Interviewer: The target is a transcriptional regulator from Gemmiger, possibly just one domain of it.

Its sequence: MEAQIFNQRYHSYAEIQNVPDRMRWCRYHMGLMQKEVAALVGISEGVYMGLEKARNEYYEKDVVDKLAALFHIPVQDLLDEYNAFMYNDPAKKIREYRMSLGLGTERFARKIGTSDTCVRSWENNTKLISRKSWERCFKGKIK

The starting nanobody: EVQLVESGGGLVQAGGSLRLSCVASGITFNDYILAWYRQPPGNERDWVATIFDENTAYADSVKGRFTVSRDNAKNTLYLQMNSLEPEDTATYYCWDYYHKIWGQGTLVTVSS

Where is the site?

Designer: It spans the target's H29 to G42 and K66 to H72, mostly helix with some loop. Numbering is sequential along each chain, not an antibody scheme. All structures and outcomes here are computed, not measured.

Interviewer: The first trial is T56→A in the binder's CDR2, where threonine grazes target A39 and L40. Is it predicted to be beneficial, detrimental or neutral?

Designer: Beneficial, so it enters the working design. Alanine grazes the same residues, while binder Y97 gains contact with target G31, perhaps through a small shift in pose.

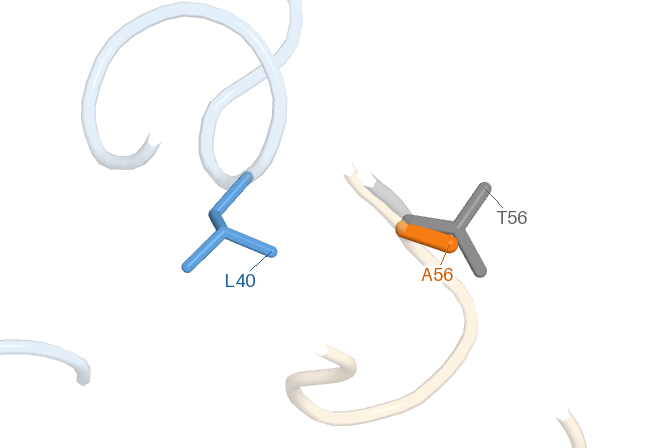
T56→A near target L40, with the old side chain gray, the new one orange and target residues blue. Throughout, dashed lines are the polar contacts of just the one model drawn; the discussion ignores those that don't recur across predictions.

Interviewer: Take N55→S and K100→E. In CDR2, N55 rests on target L40 and hydrogen-bonds to its backbone; in CDR3, K100 bonds to target H29's backbone. Is predicted binding worse than the working design's?

Designer: Yes, far worse, with no reliable pose. Serine may be too short, and glutamate cannot donate lysine's hydrogen bond. Either could be responsible.

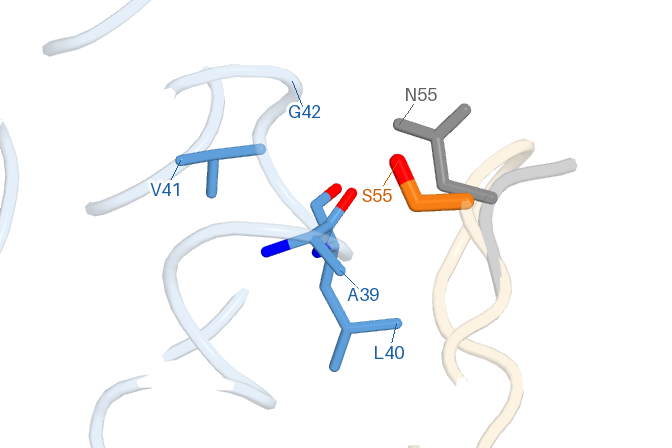
N55→S, overlaid on the earlier pose, near target A39, L40, V41 and G42.

Interviewer: What about I33→Y and Y97→Q? CDR1's I33 touches target L32 and L70; CDR3's Y97 touches target G31 and L32 and hydrogen-bonds to E36. Is the expected effect on affinity positive, negative or null?

Designer: Strongly negative, and the binder's placement is uncertain. Tyrosine may crowd the target's leucines, or glutamine may lose the ring's packing.

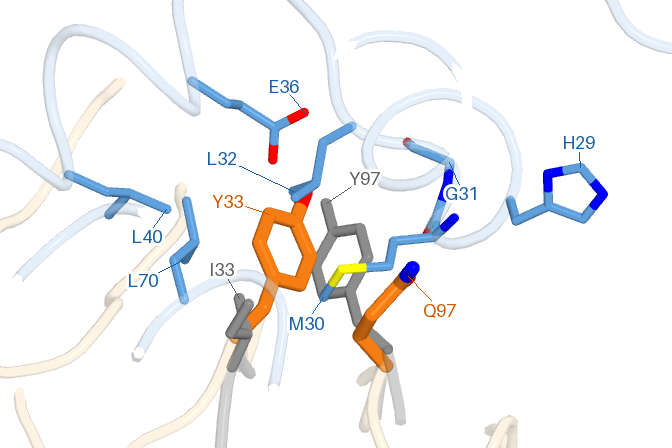
I33→Y and Y97→Q, overlaid on the earlier pose, near target G31, L32, E36 and L70.

Interviewer: Next come D31→Q, A56→F and Y98→S. CDR1's D31 brushes target H72, and A56 grazes A39 and L40. CDR3's Y98 lies against target M30 and H72, hydrogen-bonding to H72 and L70's backbone. Which label fits the prediction?

Designer: Detrimental. Q31 and S98 make no lasting contact, and F56 still only grazes. Binder I33 also loses target L32, and binder Y97 loses G31. Removing Y98's ring is the likeliest cause, though it isn't isolated.

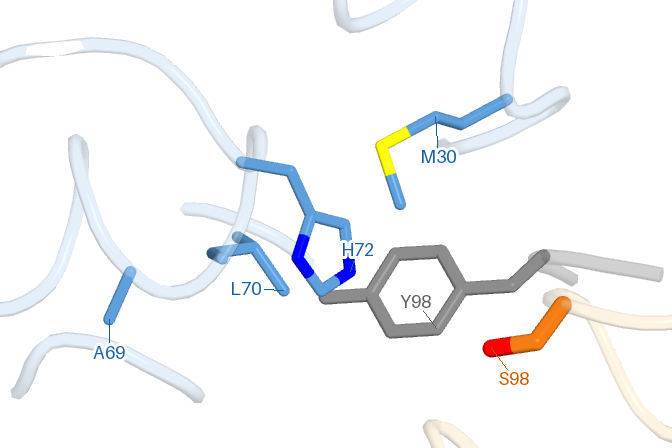
Y98→S near target M30, A69, L70 and H72.

Interviewer: F52→W changes a CDR2 ring that sits against target L40, A69 and L70. Is modelled binding worse?

Designer: Yes, much worse, without a dependable pose. The larger ring may fit this hydrophobic patch poorly in the present design.

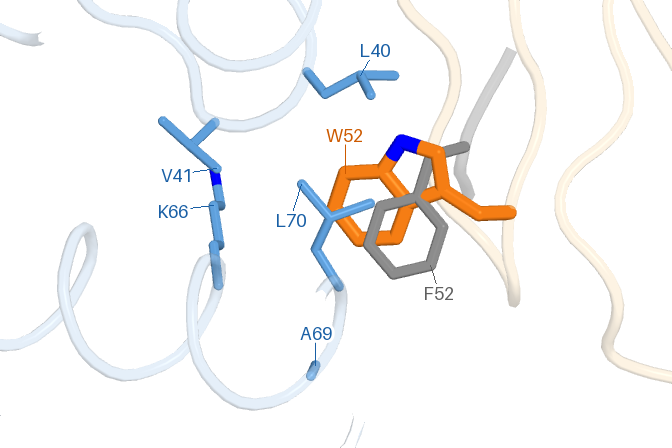
F52→W near target L40, K66, A69 and L70.

Interviewer: Consider A57→V, Y98→D and K100→Y. CDR2's A57 touches target E36, Y98 meets M30, L70 and H72, and K100 bonds to H29. Which way does computed affinity move?

Designer: Sharply down, and the contacts cannot be trusted. Aspartate would put charge where a ring packed, but crowding by valine or losing lysine's bond could also matter.

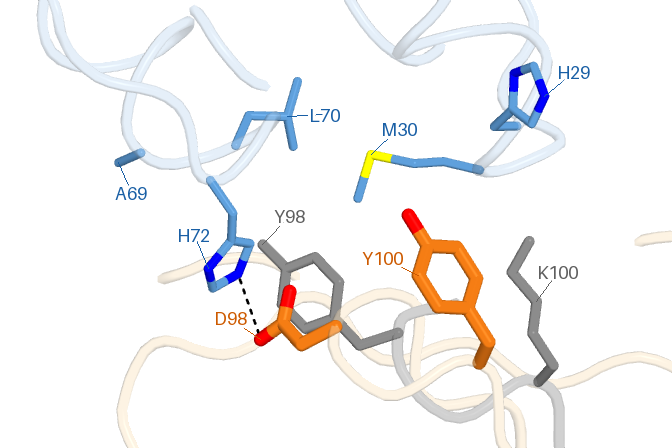
Y98→D and K100→Y near target H29, M30, L70 and H72.

Interviewer: Y97→R and K100→P replace the binder's contacts with target G31, L32 and E36, and with H29. Is the forecast beneficial, detrimental or neutral?

Designer: Very detrimental, with no clear placement. Arginine could in principle pair with target E36, but may fit badly, while proline may distort CDR3.

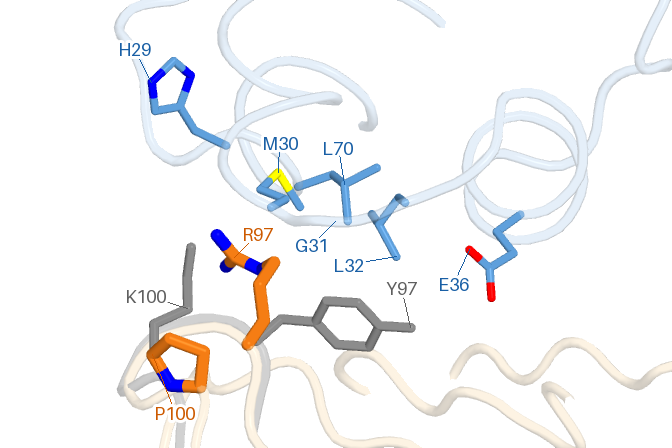
Y97→R and K100→P near target H29, G31, L32 and E36.

Interviewer: Now I51→L and F52→Y in CDR2. I51 skims target L40, and F52 covers the hydrophobic patch. Is this variant predicted to bind worse?

Designer: Yes, by a wide margin, and its pose is unresolved. Burying a hydroxyl may be costly, or leucine may shift the loop.

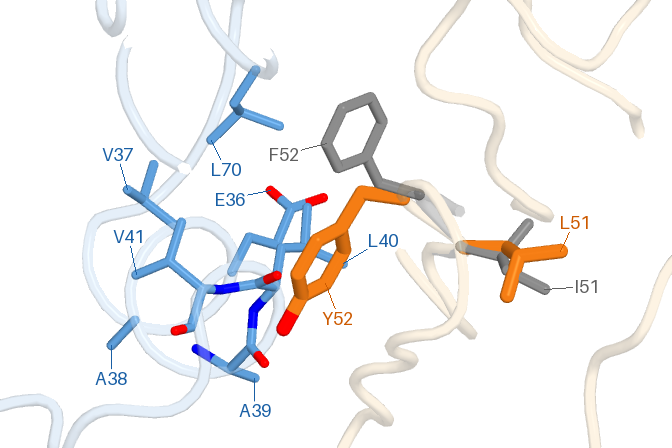
I51→L and F52→Y, overlaid on the earlier pose, near target E36, L40 and L70.

Interviewer: F52→D, Y97→R and Y98→R replace binder rings lying against target L40, L32 and M30, respectively. Is the computed effect positive, negative or null?

Designer: Heavily negative, with no credible pose. Charged groups probably suit these nonpolar surfaces poorly.

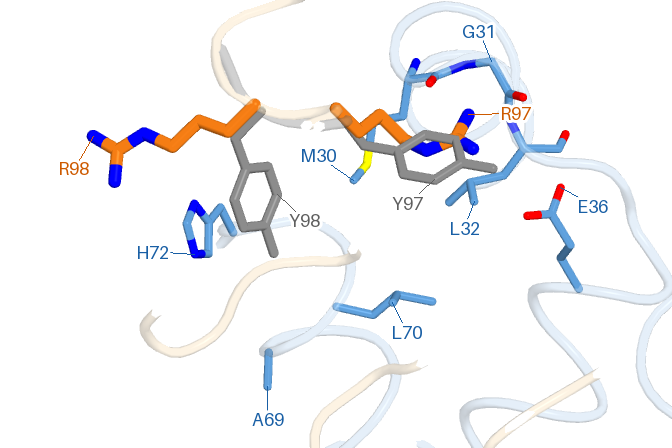
Y97→R and Y98→R, overlaid on the earlier pose, near target M30, L32, E36 and H72.

Interviewer: Then L34→Q, A56→T and Y98→G. CDR1's L34 has no stable target contact, A56 grazes target A39 and L40, and Y98 meets M30, L70 and H72. How would you label the prediction?

Designer: Severely detrimental, with the placement in doubt. Glycine removes the ring, threonine undoes the earlier gain, and glutamine may disturb the nanobody's core.

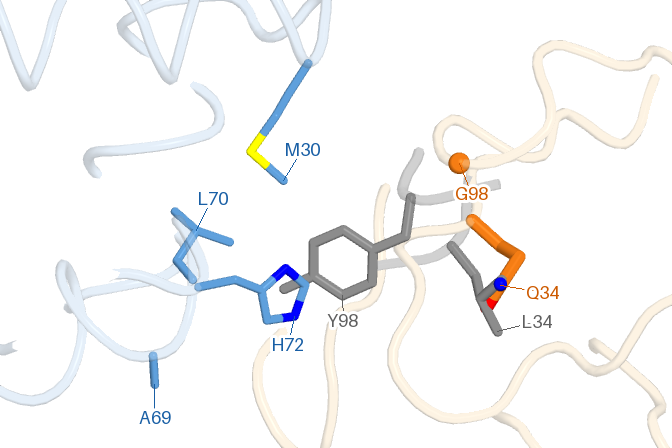
Y98→G and L34→Q, shown with target M30, A69, L70 and H72.

Interviewer: F52→T alone changes the binder's contact with target L40, A69 and L70. Is expected binding weaker?

Designer: Yes, far weaker, and no convincing pose emerges. Threonine is probably too small and polar to cover that patch.

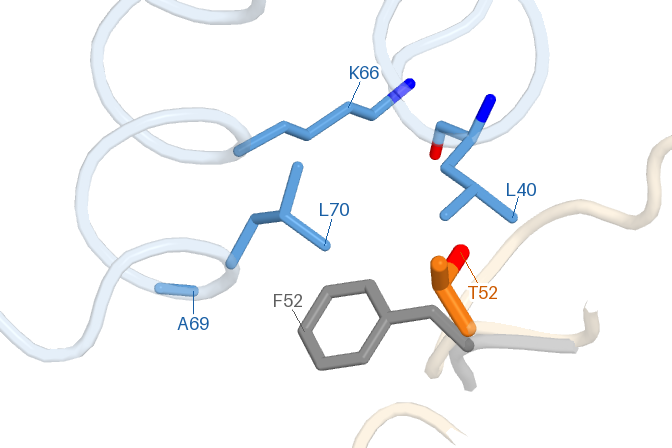
F52→T, overlaid on the earlier pose, near target L40, K66, A69 and L70.

Interviewer: What of F52→D with Y98→F? F52 covers that same patch, and Y98 hydrogen-bonds to target L70 and H72. Is the predicted effect positive, negative or null?

Designer: Strongly negative, again without a trustworthy pose. Phenylalanine lacks tyrosine's hydroxyl, but aspartate against the target's leucines could explain the loss by itself.

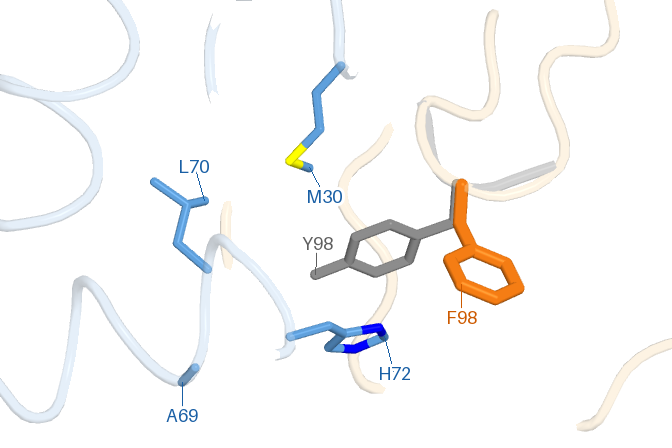
Y98→F, overlaid on the earlier pose, near target M30, A69, L70 and H72.

Interviewer: Take I33→L and Y97→K. I33 touches target L32 and L70; Y97 touches G31 and L32 and hydrogen-bonds to E36. Beneficial, detrimental or neutral, as modelled?

Designer: Beneficial, and both join the working design. L33 keeps isoleucine's partners. K97 lies along target L32, hydrogen-bonds to G31's backbone and forms a salt bridge with E36. That charge pairing plausibly helps, though the edits aren't separated.

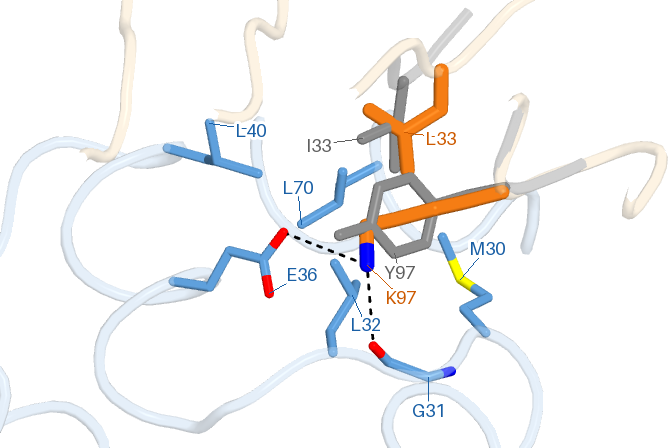
I33→L and Y97→K near target G31, L32, E36 and L70.

Interviewer: Now F29→L, F52→W and A56→T. CDR1's F29 has no lasting target contact, F52 meets target L40, A69 and L70, and A56 grazes A39 and L40. Is predicted binding worse than the new working design's?

Designer: Yes, far worse. Yet L29 stays off the target, and W52 and T56 keep their predecessors' partners, so the contacts don't explain it.

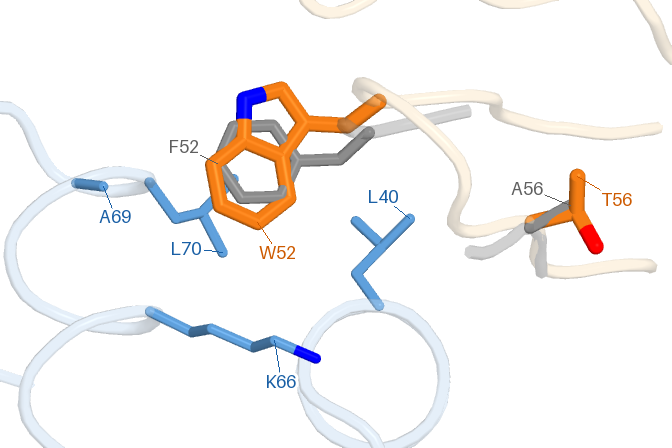
F52→W and A56→T near target L40, K66, A69 and L70.

Interviewer: And F29→L, F52→W and D53→R? F52 covers the hydrophobic patch, while neither F29 nor CDR2's D53 steadily touches the target. Is the expected effect positive, negative or null?

Designer: Positive, and all three are kept. W52 holds the patch and adds target K66, R53 brushes A69, and L29 stays clear. This variant differs from the previous one only at binder positions 53 and 56, so tryptophan's value may depend on R53, A56 or both.

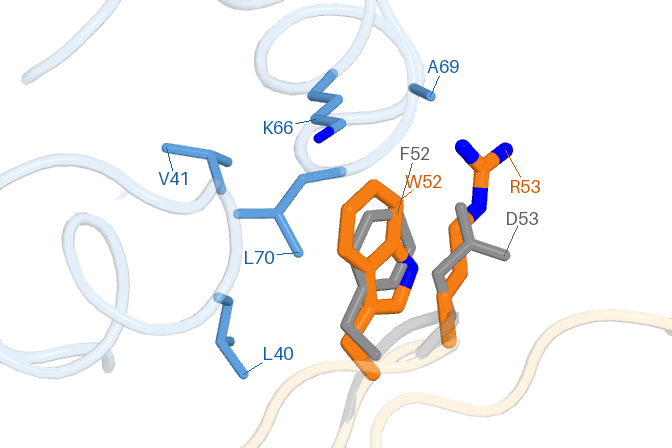
F52→W and D53→R near target L40, K66, A69 and L70.

Interviewer: Which design is best overall?

Designer: That one, carrying F29→L, I33→L, F52→W, D53→R, T56→A and Y97→K. It is predicted to bind far better than the start, with a confidently modelled interface.

Its sequence: EVQLVESGGGLVQAGGSLRLSCVASGITLNDYLLAWYRQPPGNERDWVATIWRENAAYADSVKGRFTVSRDNAKNTLYLQMNSLEPEDTATYYCWDKYHKIWGQGTLVTVSS

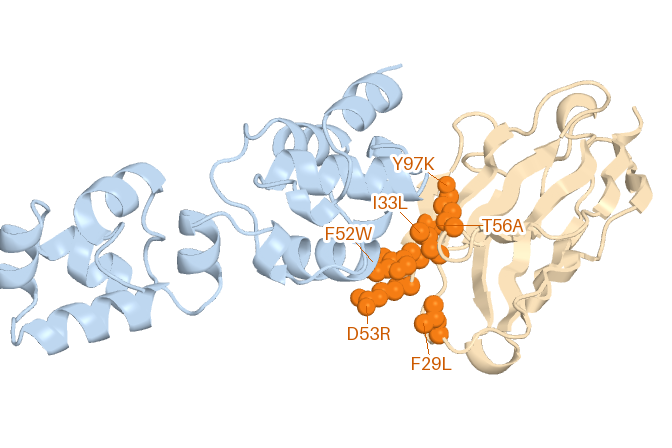
The final complex, with the target pale blue, the binder pale orange and side chains that differ from the start as orange spheres.

Interviewer: What does this target want from a binder?

Designer: The predictions favor hydrophobic cover for its leucines: an aliphatic side chain at binder position 33 against L32 and L70, and an aromatic at 52 against L40, A69 and L70. Phenylalanine serves there; tryptophan is favored only in the final combination, with R53 and A56 nearby. They also favor tyrosine at 98, against target M30 and H72, and lysine at 97, introduced alongside L33, pairing with target E36.

Around these, binder W47 and T50 hydrogen-bond to target E36, and binder D60 pairs with target K35, though no trial varies them. Binder N55 and K100 bond to the target's backbone.

The predictions disfavor threonine at 52. With less certainty, because those edits come in groups, they also disfavor aspartate or tyrosine at 52, small or charged residues at 98, and replacing N55 or K100.